Client: A leucine on a target helix, with methionine, isoleucine and tyrosine nearby, marks a greasy patch in an otherwise largely polar site. The protein is a DUF3806 domain-containing protein from Corynebacterium, possibly just one domain of it, and the binder is a nanobody.

Target: MENSDAPRILALADDEREWLAARLTAAAKAGLLADQEALIDSFDGSRDDWHARPLGERGSAAMLVNIYGAAFGQLLSEEFDLEWCVVEREGTDQIGLYGAAGRLVFFPLQTVAQRWEDPAQRSLADLLAQARESLRAVQGEG

Starting binder: QVQLVETGGGLVQPGGSLRLSCTASGFTIEYHSMTWYRQAPGKQRELVAVIDPLSVIINYTDSVRGRFTISRDNTKNMVYLQMNSLKPEDTAVYYCNVGRGNSWGQGTQVTVSS

How do they meet?

Consultant: Every structure and binding outcome here comes from computation, not experiment. Numbering runs sequentially along each chain, with no antibody scheme. In the binder's CDR2, L54 lies against target L32, L64, I67 and Y68, with binder D52, V56 and I57 around the same patch. In CDR1, Y31 rests on target A38, D41 and S42, and the S33 backbone hydrogen-bonds to target D49. This design is our template until a variant betters it.

Client: Does S33R/I57F improve binding to the target?

Consultant: No, it is a predicted regression. In the template, binder S33 meets target D49, and binder I57 lies on target A61 and L64. The variant has no reliable placement. Both replacements are bulkier, so crowding is plausible, but neither can be blamed alone.

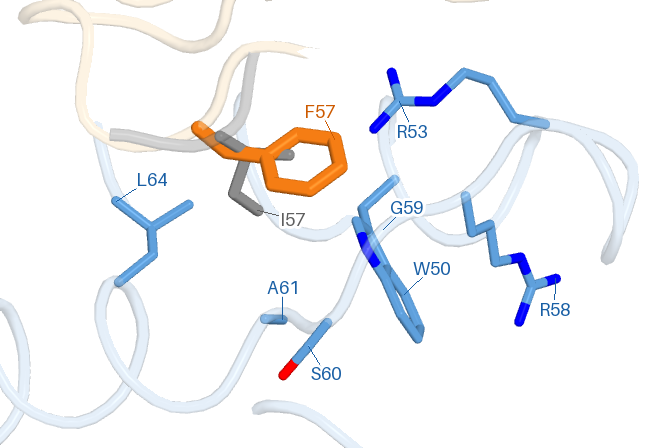
I57F is overlaid on the template's pose, with the old side chain gray, the new one orange and target residues, including R53, A61 and L64, blue. Only one of the repeated predictions is pictured each time, with dashes for its possible hydrogen bonds; the text counts only contacts that most of the models share.

Client: Is L54W an upgrade or a downgrade?

Consultant: A predicted downgrade. Binder L54 nestles among target L32, L64, I67 and Y68, whereas with tryptophan the binding position becomes uncertain. Tryptophan is hydrophobic too, so its size or shape may be the obstacle.

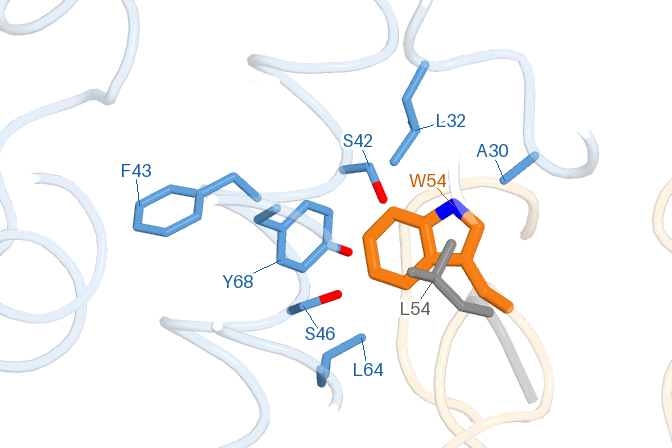
L54W is overlaid on the template's pose near target L32, L64 and Y68.

Client: Does L54D bind more tightly than the template?

Consultant: No, binding is expected to be weaker. No dependable arrangement replaces the leucine's hydrophobic contacts. Aspartate is close to leucine in size, but burying its charge among greasy side chains is probably costly.

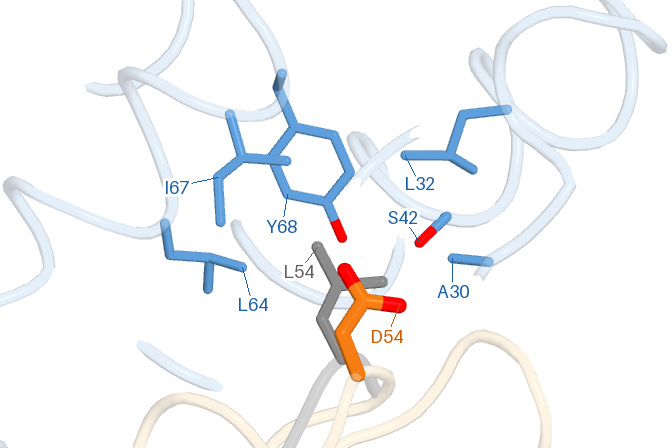
L54D is overlaid on the template's pose beside target L32, L64, I67 and Y68.

Client: Does Y31K/P53G push affinity up or down?

Consultant: Down, by prediction. Binder Y31 covers target A38, D41 and S42, and binder P53 meets target S46; the variant's contacts are unresolved. Losing the aromatic ring or loosening the loop with glycine could each be responsible.

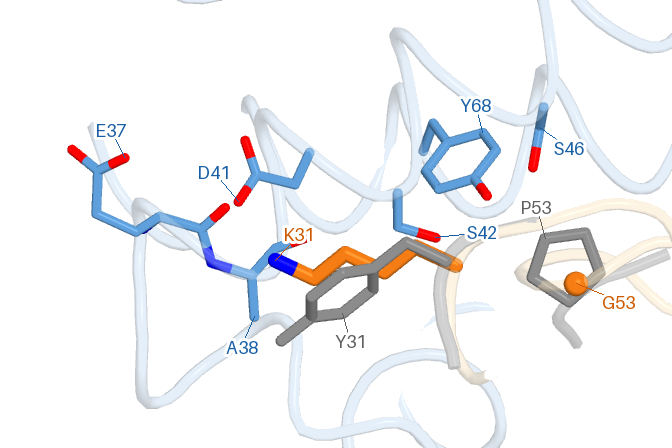
Y31K/P53G is overlaid on the template's pose by target A38, D41, S42 and S46.

Client: How does G99N bind compared with the template?

Consultant: More weakly, as modelled. G99, in the binder's CDR3, only brushes target D49, and the asparagine variant cannot be placed with confidence. So light a contact explains little, though the loop may need glycine's small size or backbone freedom.

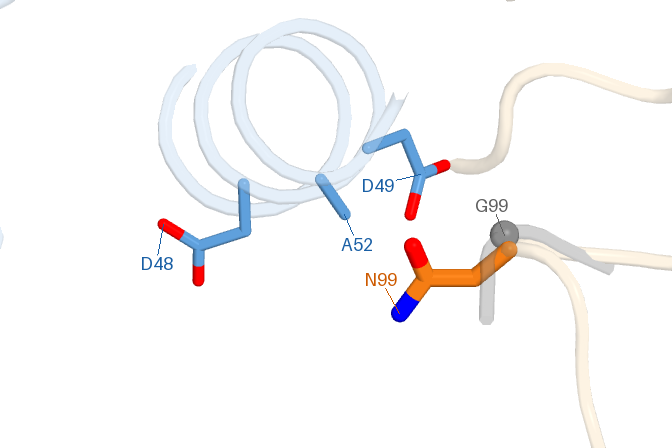
G99N is shown with target D48, D49 and A52.

Client: Gain, loss or no change from S33T?

Consultant: A predicted loss. Binder S33 sits against target D49 and bonds to it through the backbone. Threonine could in principle keep that bond, yet the complex becomes uncertain, suggesting that its extra methyl group fits poorly.

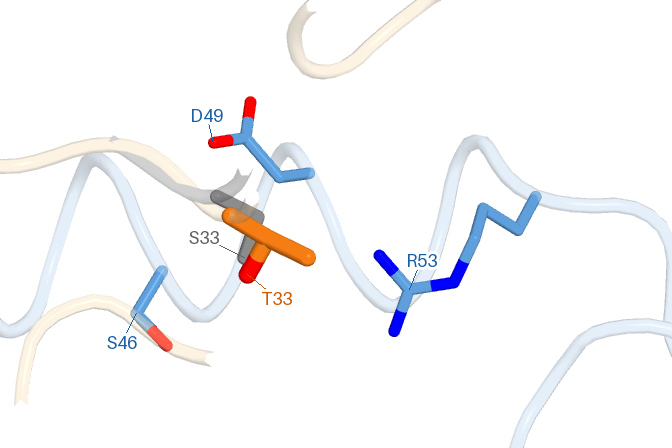
S33T is shown with target S46, D49 and R53.

Client: Does I57D represent an improvement in binding?

Consultant: Yes, a predicted improvement. Binder I57 rests on target A61 and L64, while aspartate only grazes those and S60. Elsewhere, hydrogen bonds appear from binder H32 to target D49 and from binder framework Y37 to target E57. Aspartate often suits the start of a helix, where backbone NH groups are exposed, and here it may let the binder settle differently. I57D joins the template.

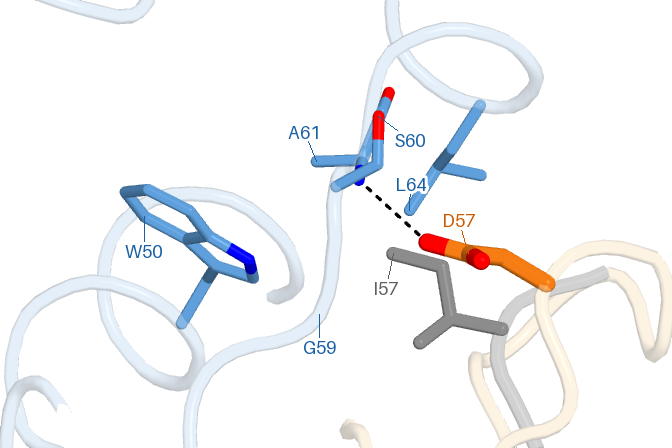
I57D is shown with target S60, A61 and L64.

Client: For binding, is L54F/V56D an upgrade or a downgrade?

Consultant: A large computed downgrade. Binder L54 occupies the hydrophobic patch and binder V56 leans on target I67, but the variant finds no convincing fit. A larger ring and a charge arrive together on a greasy surface, and either could be at fault.

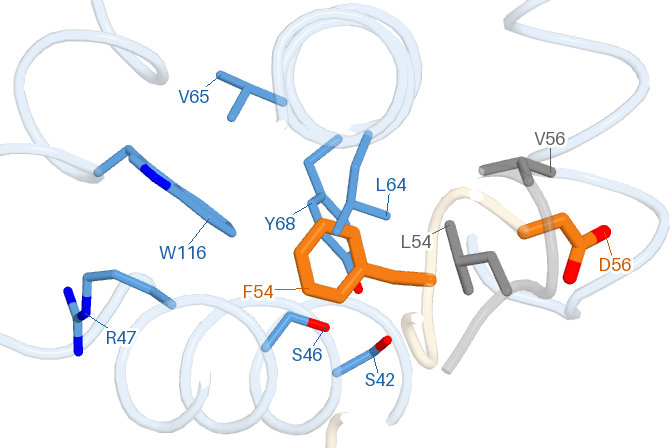
L54F/V56D is overlaid on the template's pose near target S46, L64 and Y68.

Client: Does P53F/G99D bind more tightly than the template?

Consultant: No, predicted binding is far weaker. Binder P53 contacts target S46, and binder G99 skims target D49, A52 and R53; their replacements cannot be located reliably. Phenylalanine might crowd the helix, or aspartate might repel target D49.

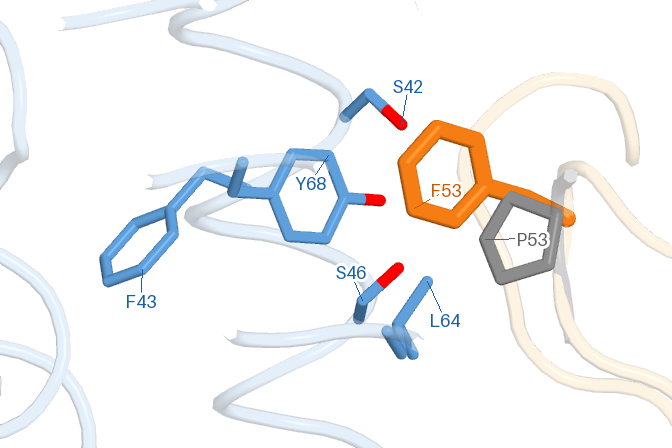
P53F is overlaid on the template's pose among target S42, S46, L64 and Y68.

Client: I'd welcome your view on whether D52S/D57V moves affinity up or down.

Consultant: Sharply down, in the prediction. Binder D52 lies against target L64, with binder D57 lightly touching target S60, A61 and L64. Without both carboxylates, no trustworthy arrangement emerges. Valine may undo the benefit of I57D, but its share is not isolated.

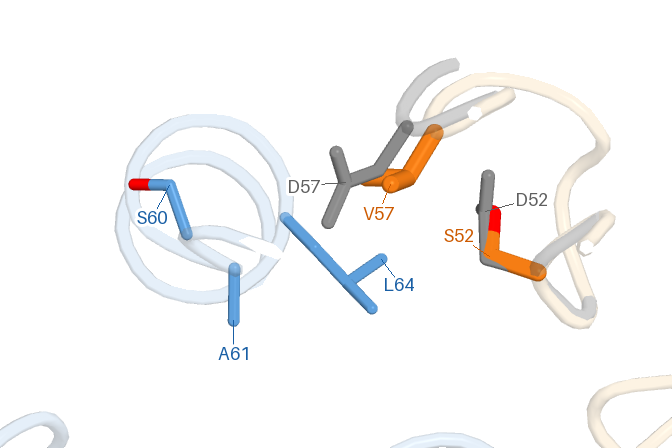
D52S/D57V is overlaid on the template's pose beside target S60, A61 and L64.

Client: Describe how P53S binds compared with the template.

Consultant: It is expected to bind much more weakly. The proline rests on target S46, and serine leaves the interface undefined. This edit stands alone, so binder P53 itself matters, perhaps because its ring holds CDR2 in shape beside L54.

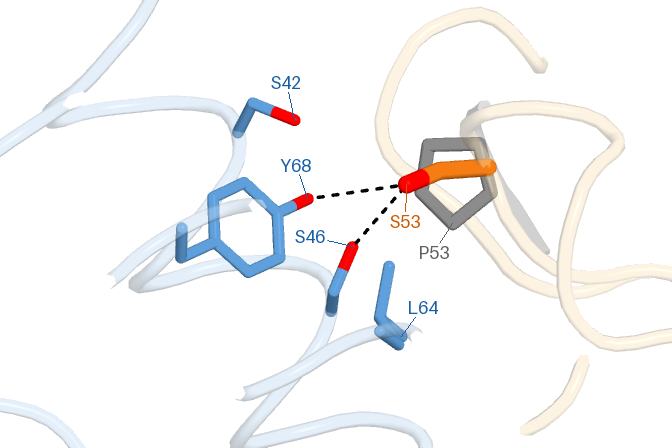
P53S is shown with target S42, S46, L64 and Y68.

Client: Is S33G/D57N a gain, a loss or no change?

Consultant: A large predicted loss. The template has binder S33 bonded to target D49 and binder D57 near target S60 and A61; the variant has no secure position. Glycine may loosen CDR1 and asparagine removes a charge, but the effects cannot be separated.

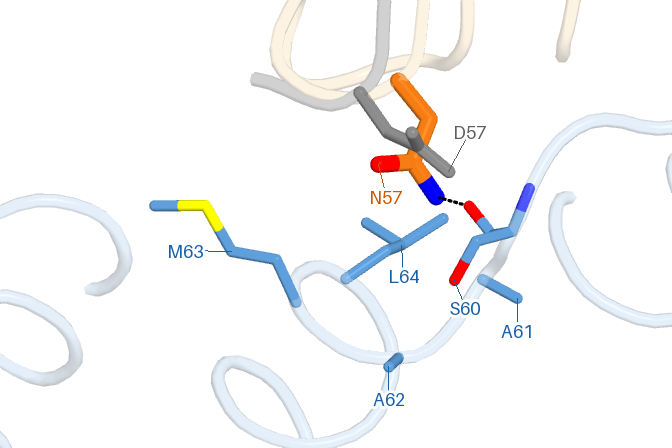
D57N is shown with target S60 through L64.

Client: Does Y31M improve binding?

Consultant: No, it is a large computed regression. Tyrosine spreads over target A38, D41 and S42, whereas methionine yields no dependable complex. A flexible chain seems a poor substitute for tyrosine on this helix face.

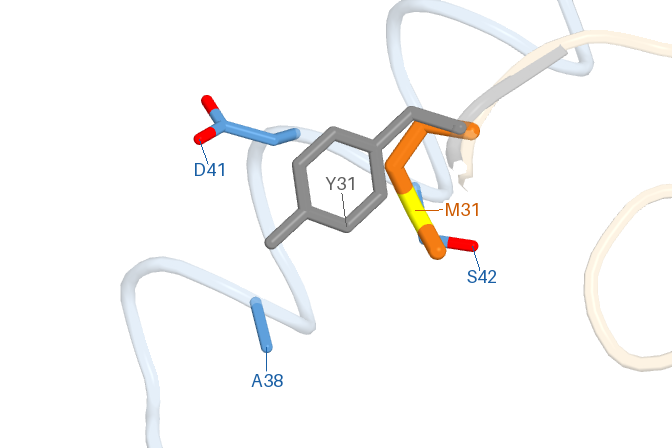
Y31M is overlaid on the template's pose against target A38, D41 and S42.

Client: Would you call E30K/R100K an upgrade or a downgrade?

Consultant: A large predicted upgrade. Binder position 30 has no lasting target contact before or after, and K100 gives up the arginine's faint touch on target D48, D49 and A52. The gains lie elsewhere: binder Y31 forms a backbone-to-backbone hydrogen bond with target S46, binder D57 settles on target S60, and binder L54 trades target L32 for A30. E30K might suit the acidic target electrostatically, but neither edit can take sole credit. Both enter the template.

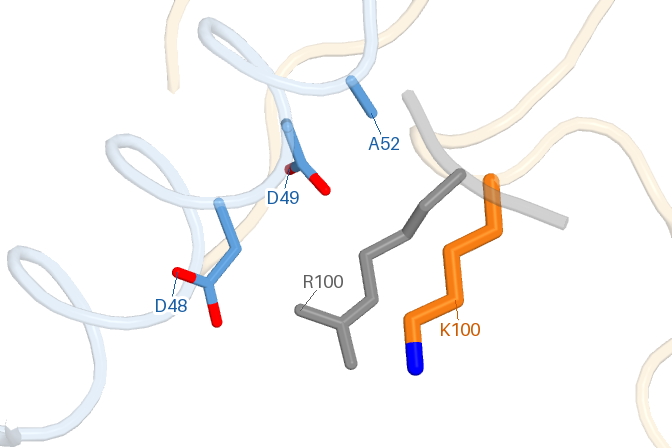
R100K is shown with target D48, D49 and A52.

Client: Does Y31F bind more tightly than this template?

Consultant: No, modelled binding is far weaker. Phenylalanine still covers target A38, D41 and S42, but the backbone bond to target S46 disappears. Binder D57 loses its contacts with target S60 and A61 and its hydrogen bond to the A62 backbone, while binder L54 regains target L32. Only a hydroxyl is removed, so it may help indirectly to seat the binder.

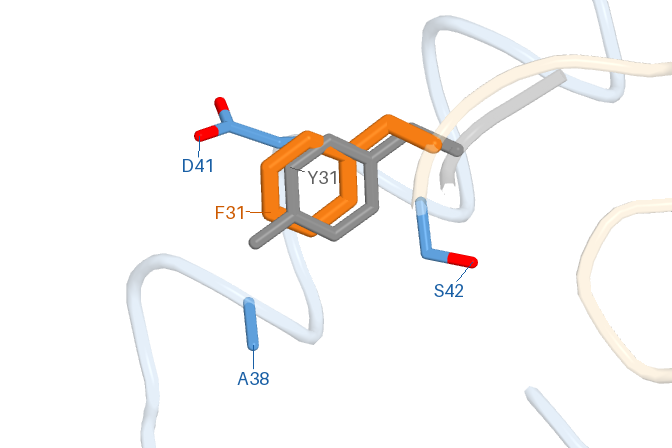
Y31F is shown with target A38, D41 and S42.

Client: Does S55G send affinity up or down?

Consultant: Far down, by prediction. Neither residue holds a steady target contact, yet binder L54 slips from target A30 back to L32, and binder D57 leaves target S60 and A61. Serine may support the CDR2 turn that positions those neighbours.

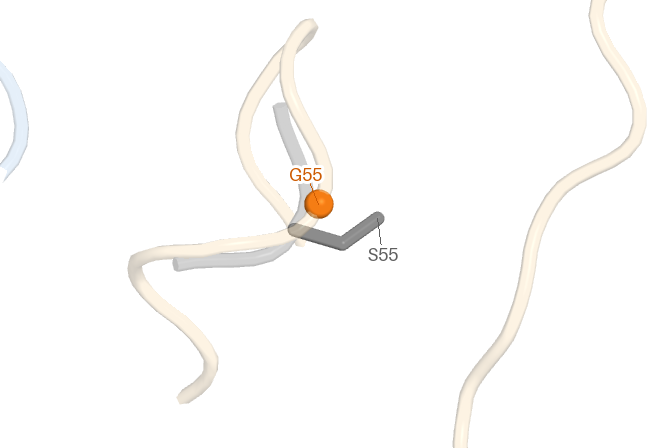
S55G is shown with no target residue close enough to draw.

Client: How does I29F compare with the template in binding?

Consultant: It is predicted to bind more tightly. Neither side chain steadily engages the target, but binder H32 gains a contact with target G45. Phenylalanine may adjust CDR1 from within, although the contacts do not establish that. I29F is carried forward.

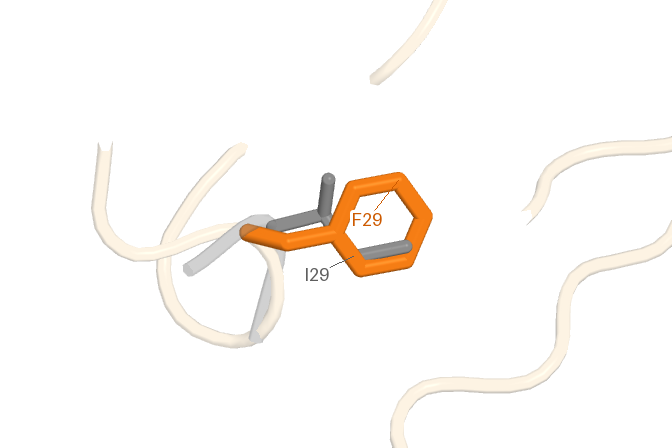
I29F is shown with no target residue within drawing range.

Client: Gain, loss or no change from D52N?

Consultant: Essentially no predicted change. Asparagine lies against target L64 as aspartate does. Binder L54 picks up target Y68, while binder N59 loses target G59. The charge at binder position 52 appears dispensable, and the template keeps D52.

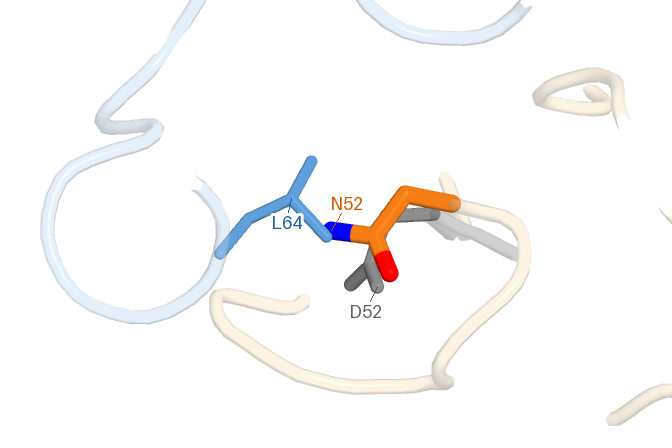
D52N is shown with target L64.

Client: Which design comes out best overall?

Consultant: The I29F/E30K/I57D/R100K variant, which is predicted to bind far better than the start and has a confidently modelled interface.

Final binder: QVQLVETGGGLVQPGGSLRLSCTASGFTFKYHSMTWYRQAPGKQRELVAVIDPLSVDINYTDSVRGRFTISRDNTKNMVYLQMNSLKPEDTAVYYCNVGKGNSWGQGTQVTVSS

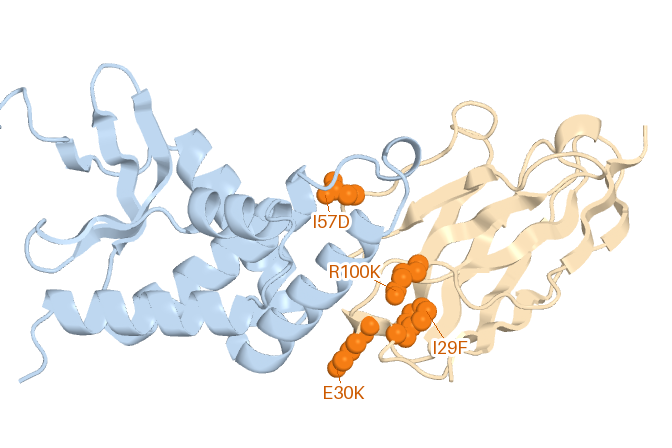
The whole final complex shows the target in pale blue and the binder in pale orange, with the I29F/E30K/I57D/R100K side chains as orange spheres.

Client: So what does this target want from a binder?

Consultant: The predictions favor modest aliphatic side chains on its greasy patch: binder L54 against target A30, L64 and I67, and binder V56 against target M63, L64 and I67. Beside them they favor aspartate at binder position 57, which in the final design hydrogen-bonds to the backbone of target A62, M63 and L64, apparently capping that helix. Binder position 52 accepts aspartate or asparagine.

In CDR1 they favor tyrosine at 31 along the target helix from A38 to S46, with binder H32 and the S33 backbone bonding to target D49. From the binder's framework, Y37 and L47 meet target E57. Residues without steady contacts count too, so the predictions favor keeping binder F29, S55 and the K30/K100 pair.

On the binder, they disfavor tryptophan or aspartate at 54, methionine or even phenylalanine at 31, threonine at 33, asparagine at 99, and edits likely to loosen CDR2, such as P53S and S55G.